# A nanobody against a mycobacterial enamine/imine deaminase

The starting design is a nanobody that lies along the N-terminal strands of the enamine/imine deaminase from Mycobacteroides salmoniphilum. Every structure and binding outcome here comes from computation rather than experiment.

Target: MVDIHYGPLWKYKGRTGYAEYVETSAVAGTLYISGQAGYSSSGELPKKDMRTQIRNTFANIARLLKAANYPTNHVIKIHIYVTDMERALEAYDEVTEGLQQWGAAPTSVMTEVSRLASPDMLCEIEAVAVR

Starting nanobody: QVQLQESGGGLVQAGGSLRLSCAASGNISSDDAMGWYRQAPGKEREFVAGIISNGIKSYADSVKGRFTISRDNAKNTVYLQMNSLKPEDTAVYYCAVYTEDGKLSEETASYWGQGTQVTVSS

Modelled complex:
Amino acid sequence: MVDIHYGPLWKYKGRTGYAEYVETSAVAGTLYISGQAGYSSSGELPKKDMRTQIRNTFANIARLLKAANYPTNHVIKIHIYVTDMERALEAYDEVTEGLQQWGAAPTSVMTEVSRLASPDMLCEIEAVAVR
Amino acid sequence: QVQLQESGGGLVQAGGSLRLSCAASGNISSDDAMGWYRQAPGKEREFVAGIISNGIKSYADSVKGRFTISRDNAKNTVYLQMNSLKPEDTAVYYCAVYTEDGKLSEETASYWGQGTQVTVSS
């Protein structure tokens, strides 16, 4: 059984933010999830809508976790790439809501980049989970 | 304002168990984080355990596997189940509540209880 030990926790707007560190032991498997973007289930990318893209990205990662048979509360690391830091910070409650629904407190970084692979992509999130 | 009242401390033999309780009253939300700290004589107050609103728990390395933090939101009460107690666990145990955003640390705790003494004899 995997053991996940959380360092000092952060909360933001009353919800889970991230942990200062996460230590894992007795790991049976590690899942690396490629960067996910905010495409809806129908394959549409909500243009100029950072909030919906973040929300969709969390949903897309959750679908991959389910398909791979990893619990969402076993996500131990995320990297968040955004094209507009101010808009991402205004929408950060979508990140903390996604983490709350996962039941997770991963290590995290959010970085502003000049562009992502598609011009309409506003965010991309990669993740690591264990079991 | 929030007021915190710890209870459940006492004298116990090494290897024994105790359960601490901390009842919070006043303007407290189920979204507020809660935690336990301890201070032995002549030492700095140190983190023991914390719990945030989604149920994620954090423990100091010295107590991991022996202590369990839990929370009853209906009673606004946080608990610390202390098993396999050792003499080095002897300390005054303090409850803390975090009502502000940020890192959960001694410096960011919004409210503190008065403490309850735990003494573990050899």

Numbering is sequential along each chain, not by an antibody scheme. In CDR3, G102 and L104 pair backbone to backbone with target K11 and L9, while D101 rests against target Y12. In CDR2, I52 and I56 cover target L9, with I56 also reaching target Y6 and the G103 to A105 loop. The framework meets target H5. Each variant is compared with the working design, the best so far, and swaps are always in the binder.

## CDR2 and CDR3 along the target strands

The first variant combines G to Y at position 55 with K to L at position 103. Its predicted consequence for complex formation is little or none. The tyrosine reaches target Q100 and G103, which glycine does not steadily touch, and leucine keeps the lysine's contacts with target P8, W10 and E20. Binder N54 loses its hydrogen bond to target T16, perhaps offsetting the added packing. Neither swap is kept.

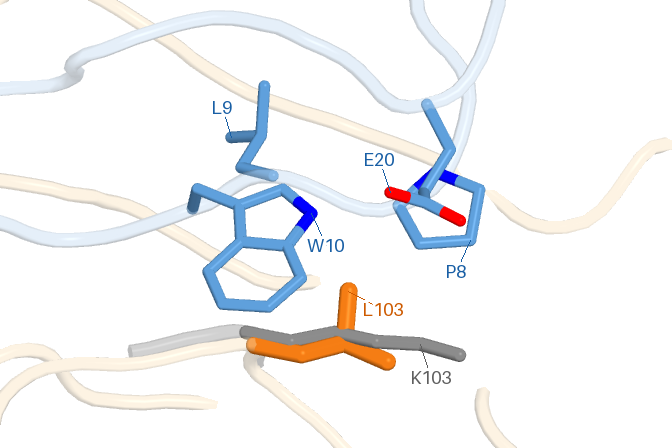
K to L at position 103, with the old side chain gray, the new one orange, and target P8, W10 and E20 blue. The close-ups each come from a single predicted structure, whose polar contacts are dashed; the text goes by what most predictions agree on, which may be fewer bonds.

A variant with G to Y at position 55 and I to Y at position 56 is predicted to bind far less strongly. It has no reliable modelled pose. Isoleucine sits between target Y6, L9 and the G103 loop, where a larger ring may not fit in this arrangement.

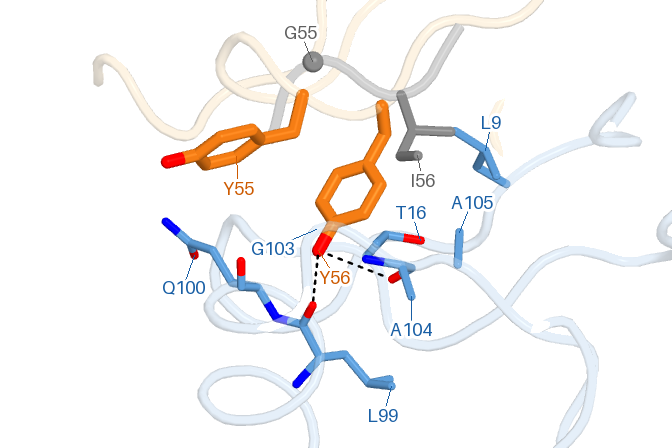
I to Y at position 56 and G to Y at position 55, near target L9, T16 and G103.

Grafting D to N at position 31 and K to D at position 103 onto the working design is predicted to loosen its grip greatly. The model cannot place this binder with confidence. D31 only grazes the target, whereas an aspartate at 103 would bring negative charge toward target E20 and offer little to P8 and W10, making it the likelier culprit.

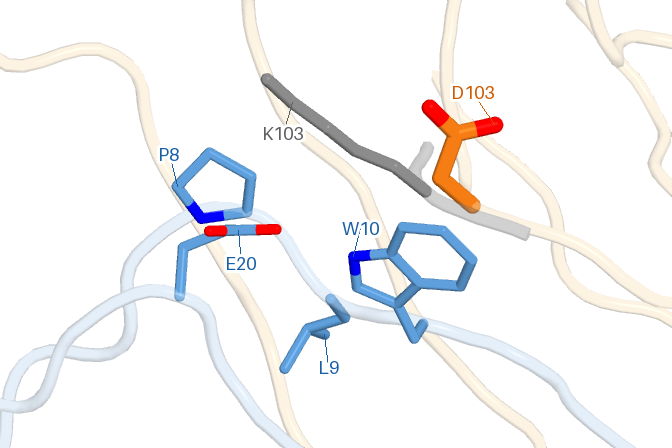
K to D at position 103, beside target P8, W10 and E20.

With D to N at position 101 and G to L at position 102, predicted affinity drops sharply. No dependable pose emerges. The swaps remove an acid near target K13 and add bulk where glycine pairs with the K11 backbone, and either could be responsible.

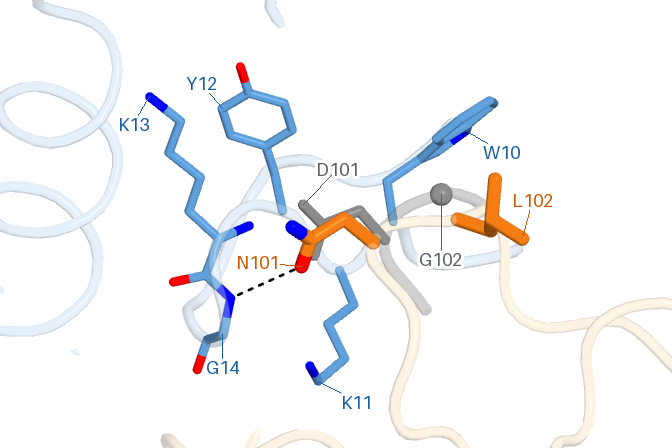
D to N at position 101 and G to L at position 102, along target W10 to G14.

According to the prediction, S to T at position 53 with Y to F at position 59 makes the binder worse at holding the target. The pose becomes uncertain. S53 merely brushes target G14 to T16, and Y59 target H5 and Y6, so the contacts do not explain this loss.

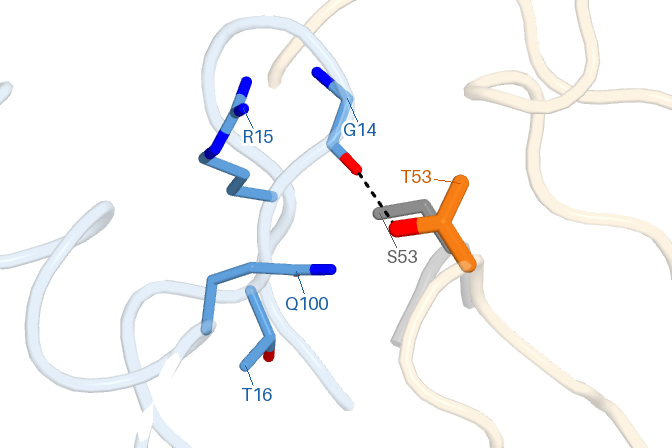
S to T at position 53, near target G14, R15 and T16.

## The surface from target K11 to T16

Under I to L at position 56 and T to E at position 99, predicted binding is better. Leucine gives up isoleucine's broad patch and leans on target T16. Glutamate hydrogen-bonds through its backbone to target K11, which threonine only skims. Binder D31 now meets target K13, I52 meets K11, and N54 hydrogen-bonds to Q100, although S58 loses its bond to Y6. An extra acid may suit this lysine-rich stretch, but neither swap is isolated. Both enter the working design.

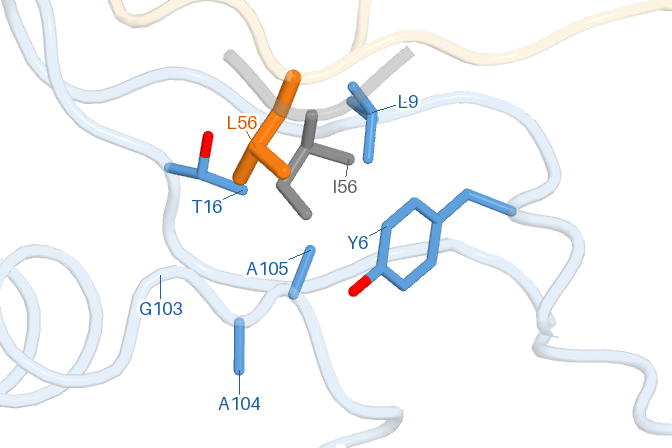
I to L at position 56, among target Y6, L9, T16 and A105.

For S to R at position 53 with D to S at position 101, the predicted consequence is a large loss. The binder has no settled position. In the working design, S53 hydrogen-bonds to the target's G14 backbone, and D101 forms salt bridges with target K11 and K13. Removing that acid while adding a long cation nearby plausibly spoils the charge match.

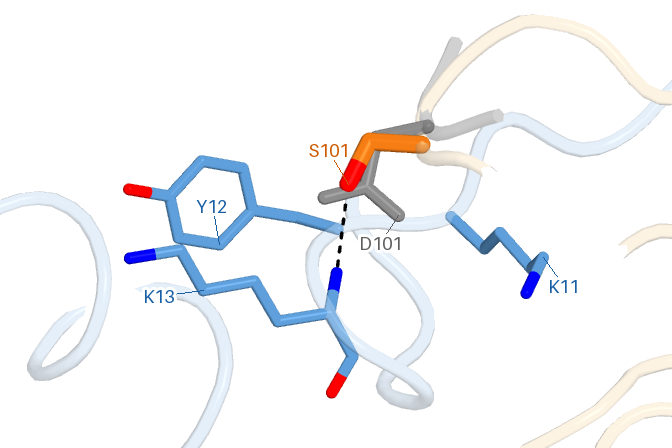
D to S at position 101, beside target K11, Y12 and K13.

The variant with G to Y at position 55 and E to T at position 99 is expected to bind much more weakly. No trustworthy pose is found. Tyrosine at 55 is tolerated in the first variant, so suspicion falls on undoing the glutamate that bonds to target K11, though the combination may be at fault.

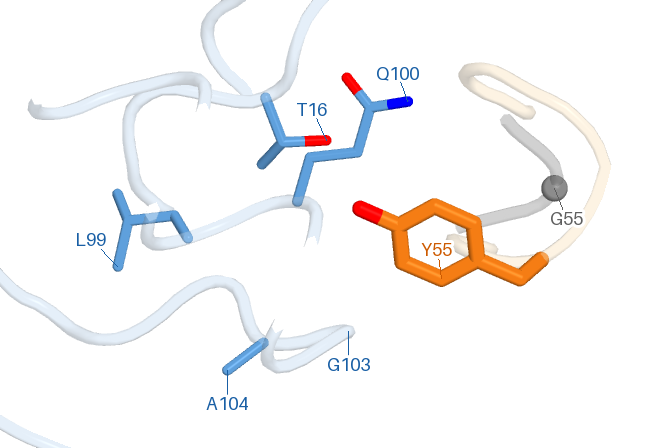
G to Y at position 55, near target L99, Q100 and G103.

Grafting G to Y at position 55 and K to L at position 103 onto the present working design is expected to loosen its grip. Tyrosine again lies against target Q100 and G103, while leucine gains target P8 but loses W10. Binder S53 and N54 lose their hydrogen bonds to target G14 and Q100. A pair that is neutral in the starting design thus appears costly here, perhaps because it displaces CDR2.

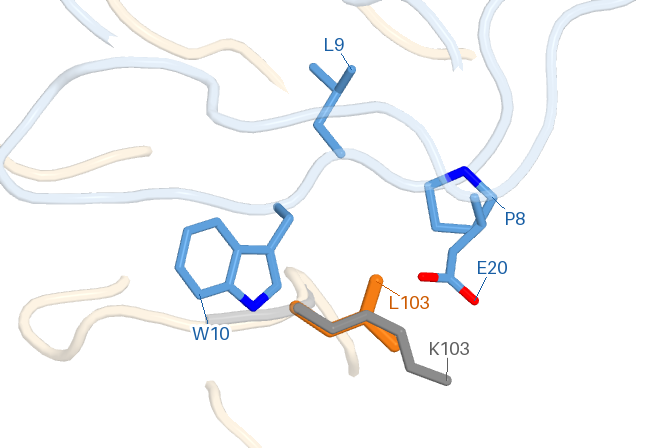
K to L at position 103, facing target P8, W10 and E20.

## The backbone pairing and its neighbors

With G to Y at position 102 and K to I at position 103, predicted affinity falls steeply. The model yields no convincing complex. A ring in place of glycine may obstruct the pairing with target K11, and the effect of isoleucine beside target W10 and E20 cannot be separated from it.

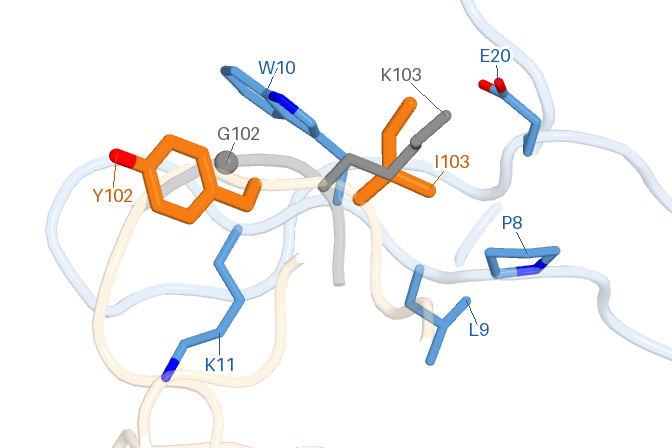
K to I at position 103 and G to Y at position 102, along target P8 to K11.

According to the prediction, I to Y at position 52 with K to F at position 57 makes the binder far worse at holding the target. Its placement is unresolved. K57 hardly meets the target, but I52 nestles against target L9 and K11, where tyrosine may be too large.

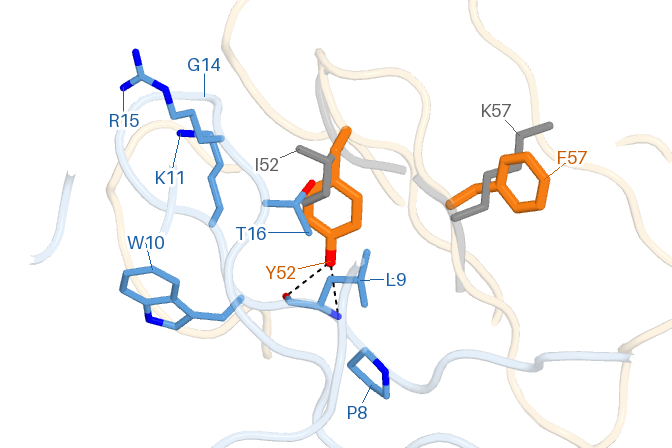
I to Y at position 52 and K to F at position 57, near target L9, K11 and T16.

Under L to P at position 56 and G to R at position 102, modelled binding is much worse. Again there is no reliable pose. Proline could distort CDR2 where leucine touches target T16, and arginine puts bulk and positive charge next to target K11.

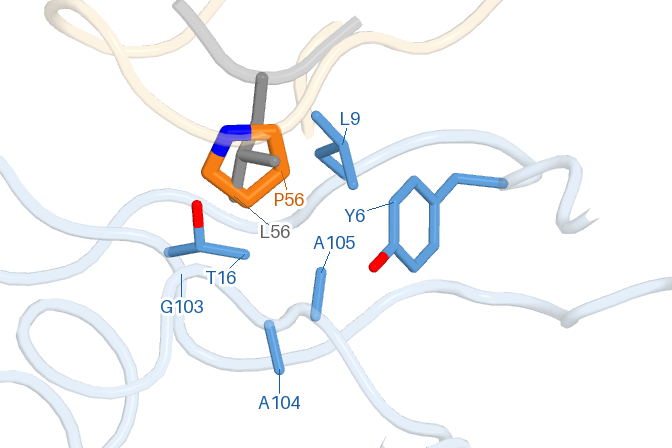
L to P at position 56, near target Y6, L9 and T16.

For N to Q at position 54 with D to E at position 101, the predicted consequence is a large loss. The complex is no longer confidently modelled. Both swaps keep the functional group but lengthen the side chain, suggesting that reach matters for N54's bond to target Q100, D101's salt bridges, or both.

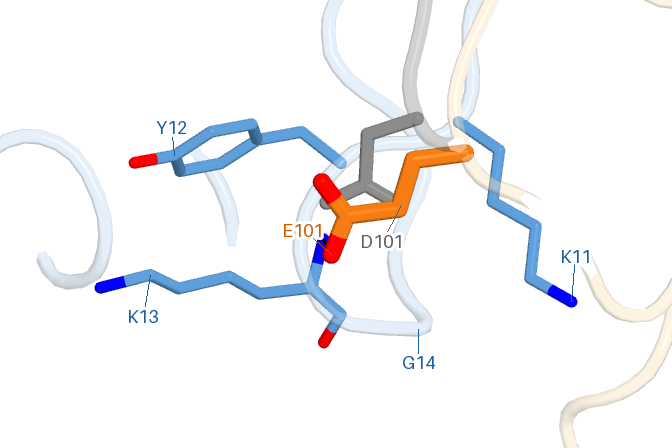
D to E at position 101, beside target K11, Y12 and K13.

## The flanks at target W10 and G103

The variant with Y to T at position 59 and K to L at position 103 is predicted to bind more strongly. Threonine keeps tyrosine's backbone hydrogen bond to target H5. Leucine retains target W10 and E20 and adds P8, while binder D101 gains packing against target K13. A nonpolar side chain plausibly suits the proline and tryptophan rings, but this leucine brings no gain when paired with Y55 earlier, so the credit belongs to the pair. Both swaps are carried forward.

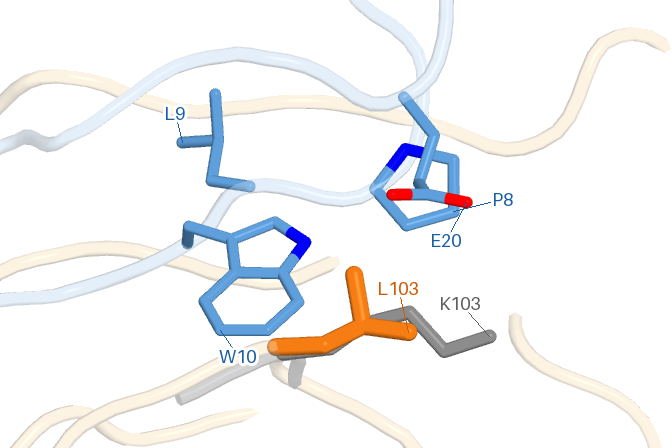
K to L at position 103, against target P8, W10 and E20.

Grafting G to Y at position 55 and L to Y at position 56 onto the working design is predicted to improve its grip. Y55 touches target G103 and hydrogen-bonds to its backbone. Y56 keeps target T16, trades Y6 for A105, and bonds to the L99 backbone. These additions seem to outweigh the loss of S53's bond to target G14 and D101's packing on K13. The same tyrosines fare badly in the starting design, so they apparently depend on the intervening swaps. Both are kept.

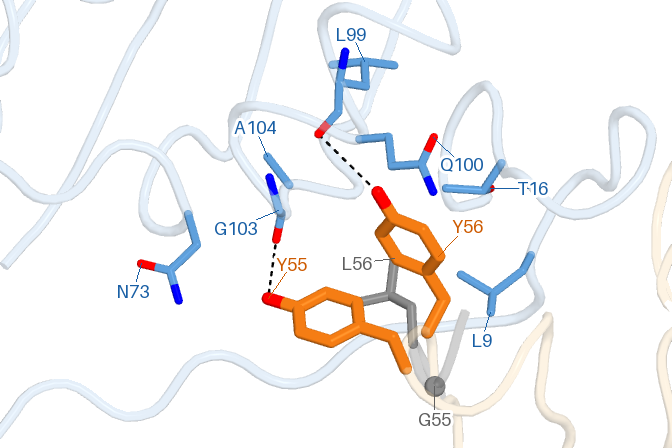
L to Y at position 56 and G to Y at position 55, near target T16, L99 and G103.

## What this target wants

The best design overall carries Y55, Y56, T59, E99 and L103. It has a confidently modelled interface and is predicted to bind far better than the start.

Final nanobody: QVQLQESGGGLVQAGGSLRLSCAASGNISSDDAMGWYRQAPGKEREFVAGIISNYYKSTADSVKGRFTISRDNAKNTVYLQMNSLKPEDTAVYYCAVYEEDGLLSEETASYWGQGTQVTVSS

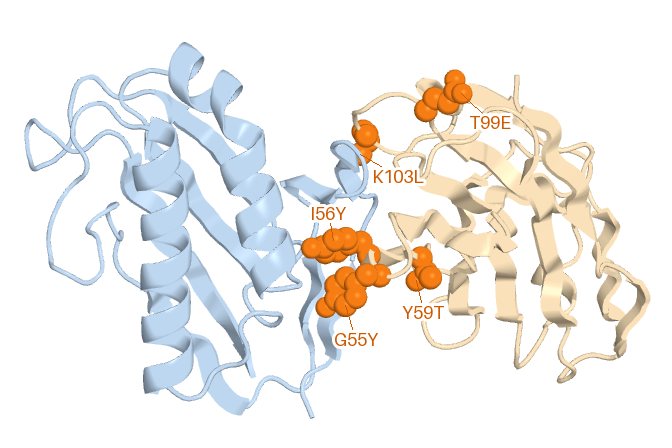
The whole final complex, with the target pale blue, the binder pale orange, and side chains that differ from the start as orange spheres.

The predictions favor a CDR3 that pairs with the target's L9 to K11 backbone through G102 and L104. They favor acids near target K11 and K13, with aspartate at 101 and glutamate at 99, and leucine at 103 against target P8 and W10. In CDR2, they favor isoleucine at 52 over target L9 and K11. Once E99, T59 and L103 are present, they also favor tyrosines at 55 and 56, which can both pack and hydrogen-bond around target L99 and G103.

The changes to avoid are bulk at 52 or 102, replacement of D101 or S53, an acid at 103 and proline at 56. Each appears only alongside another swap, so these cautions are inferences, and the same pair of swaps can fare differently as the rest of the binder changes.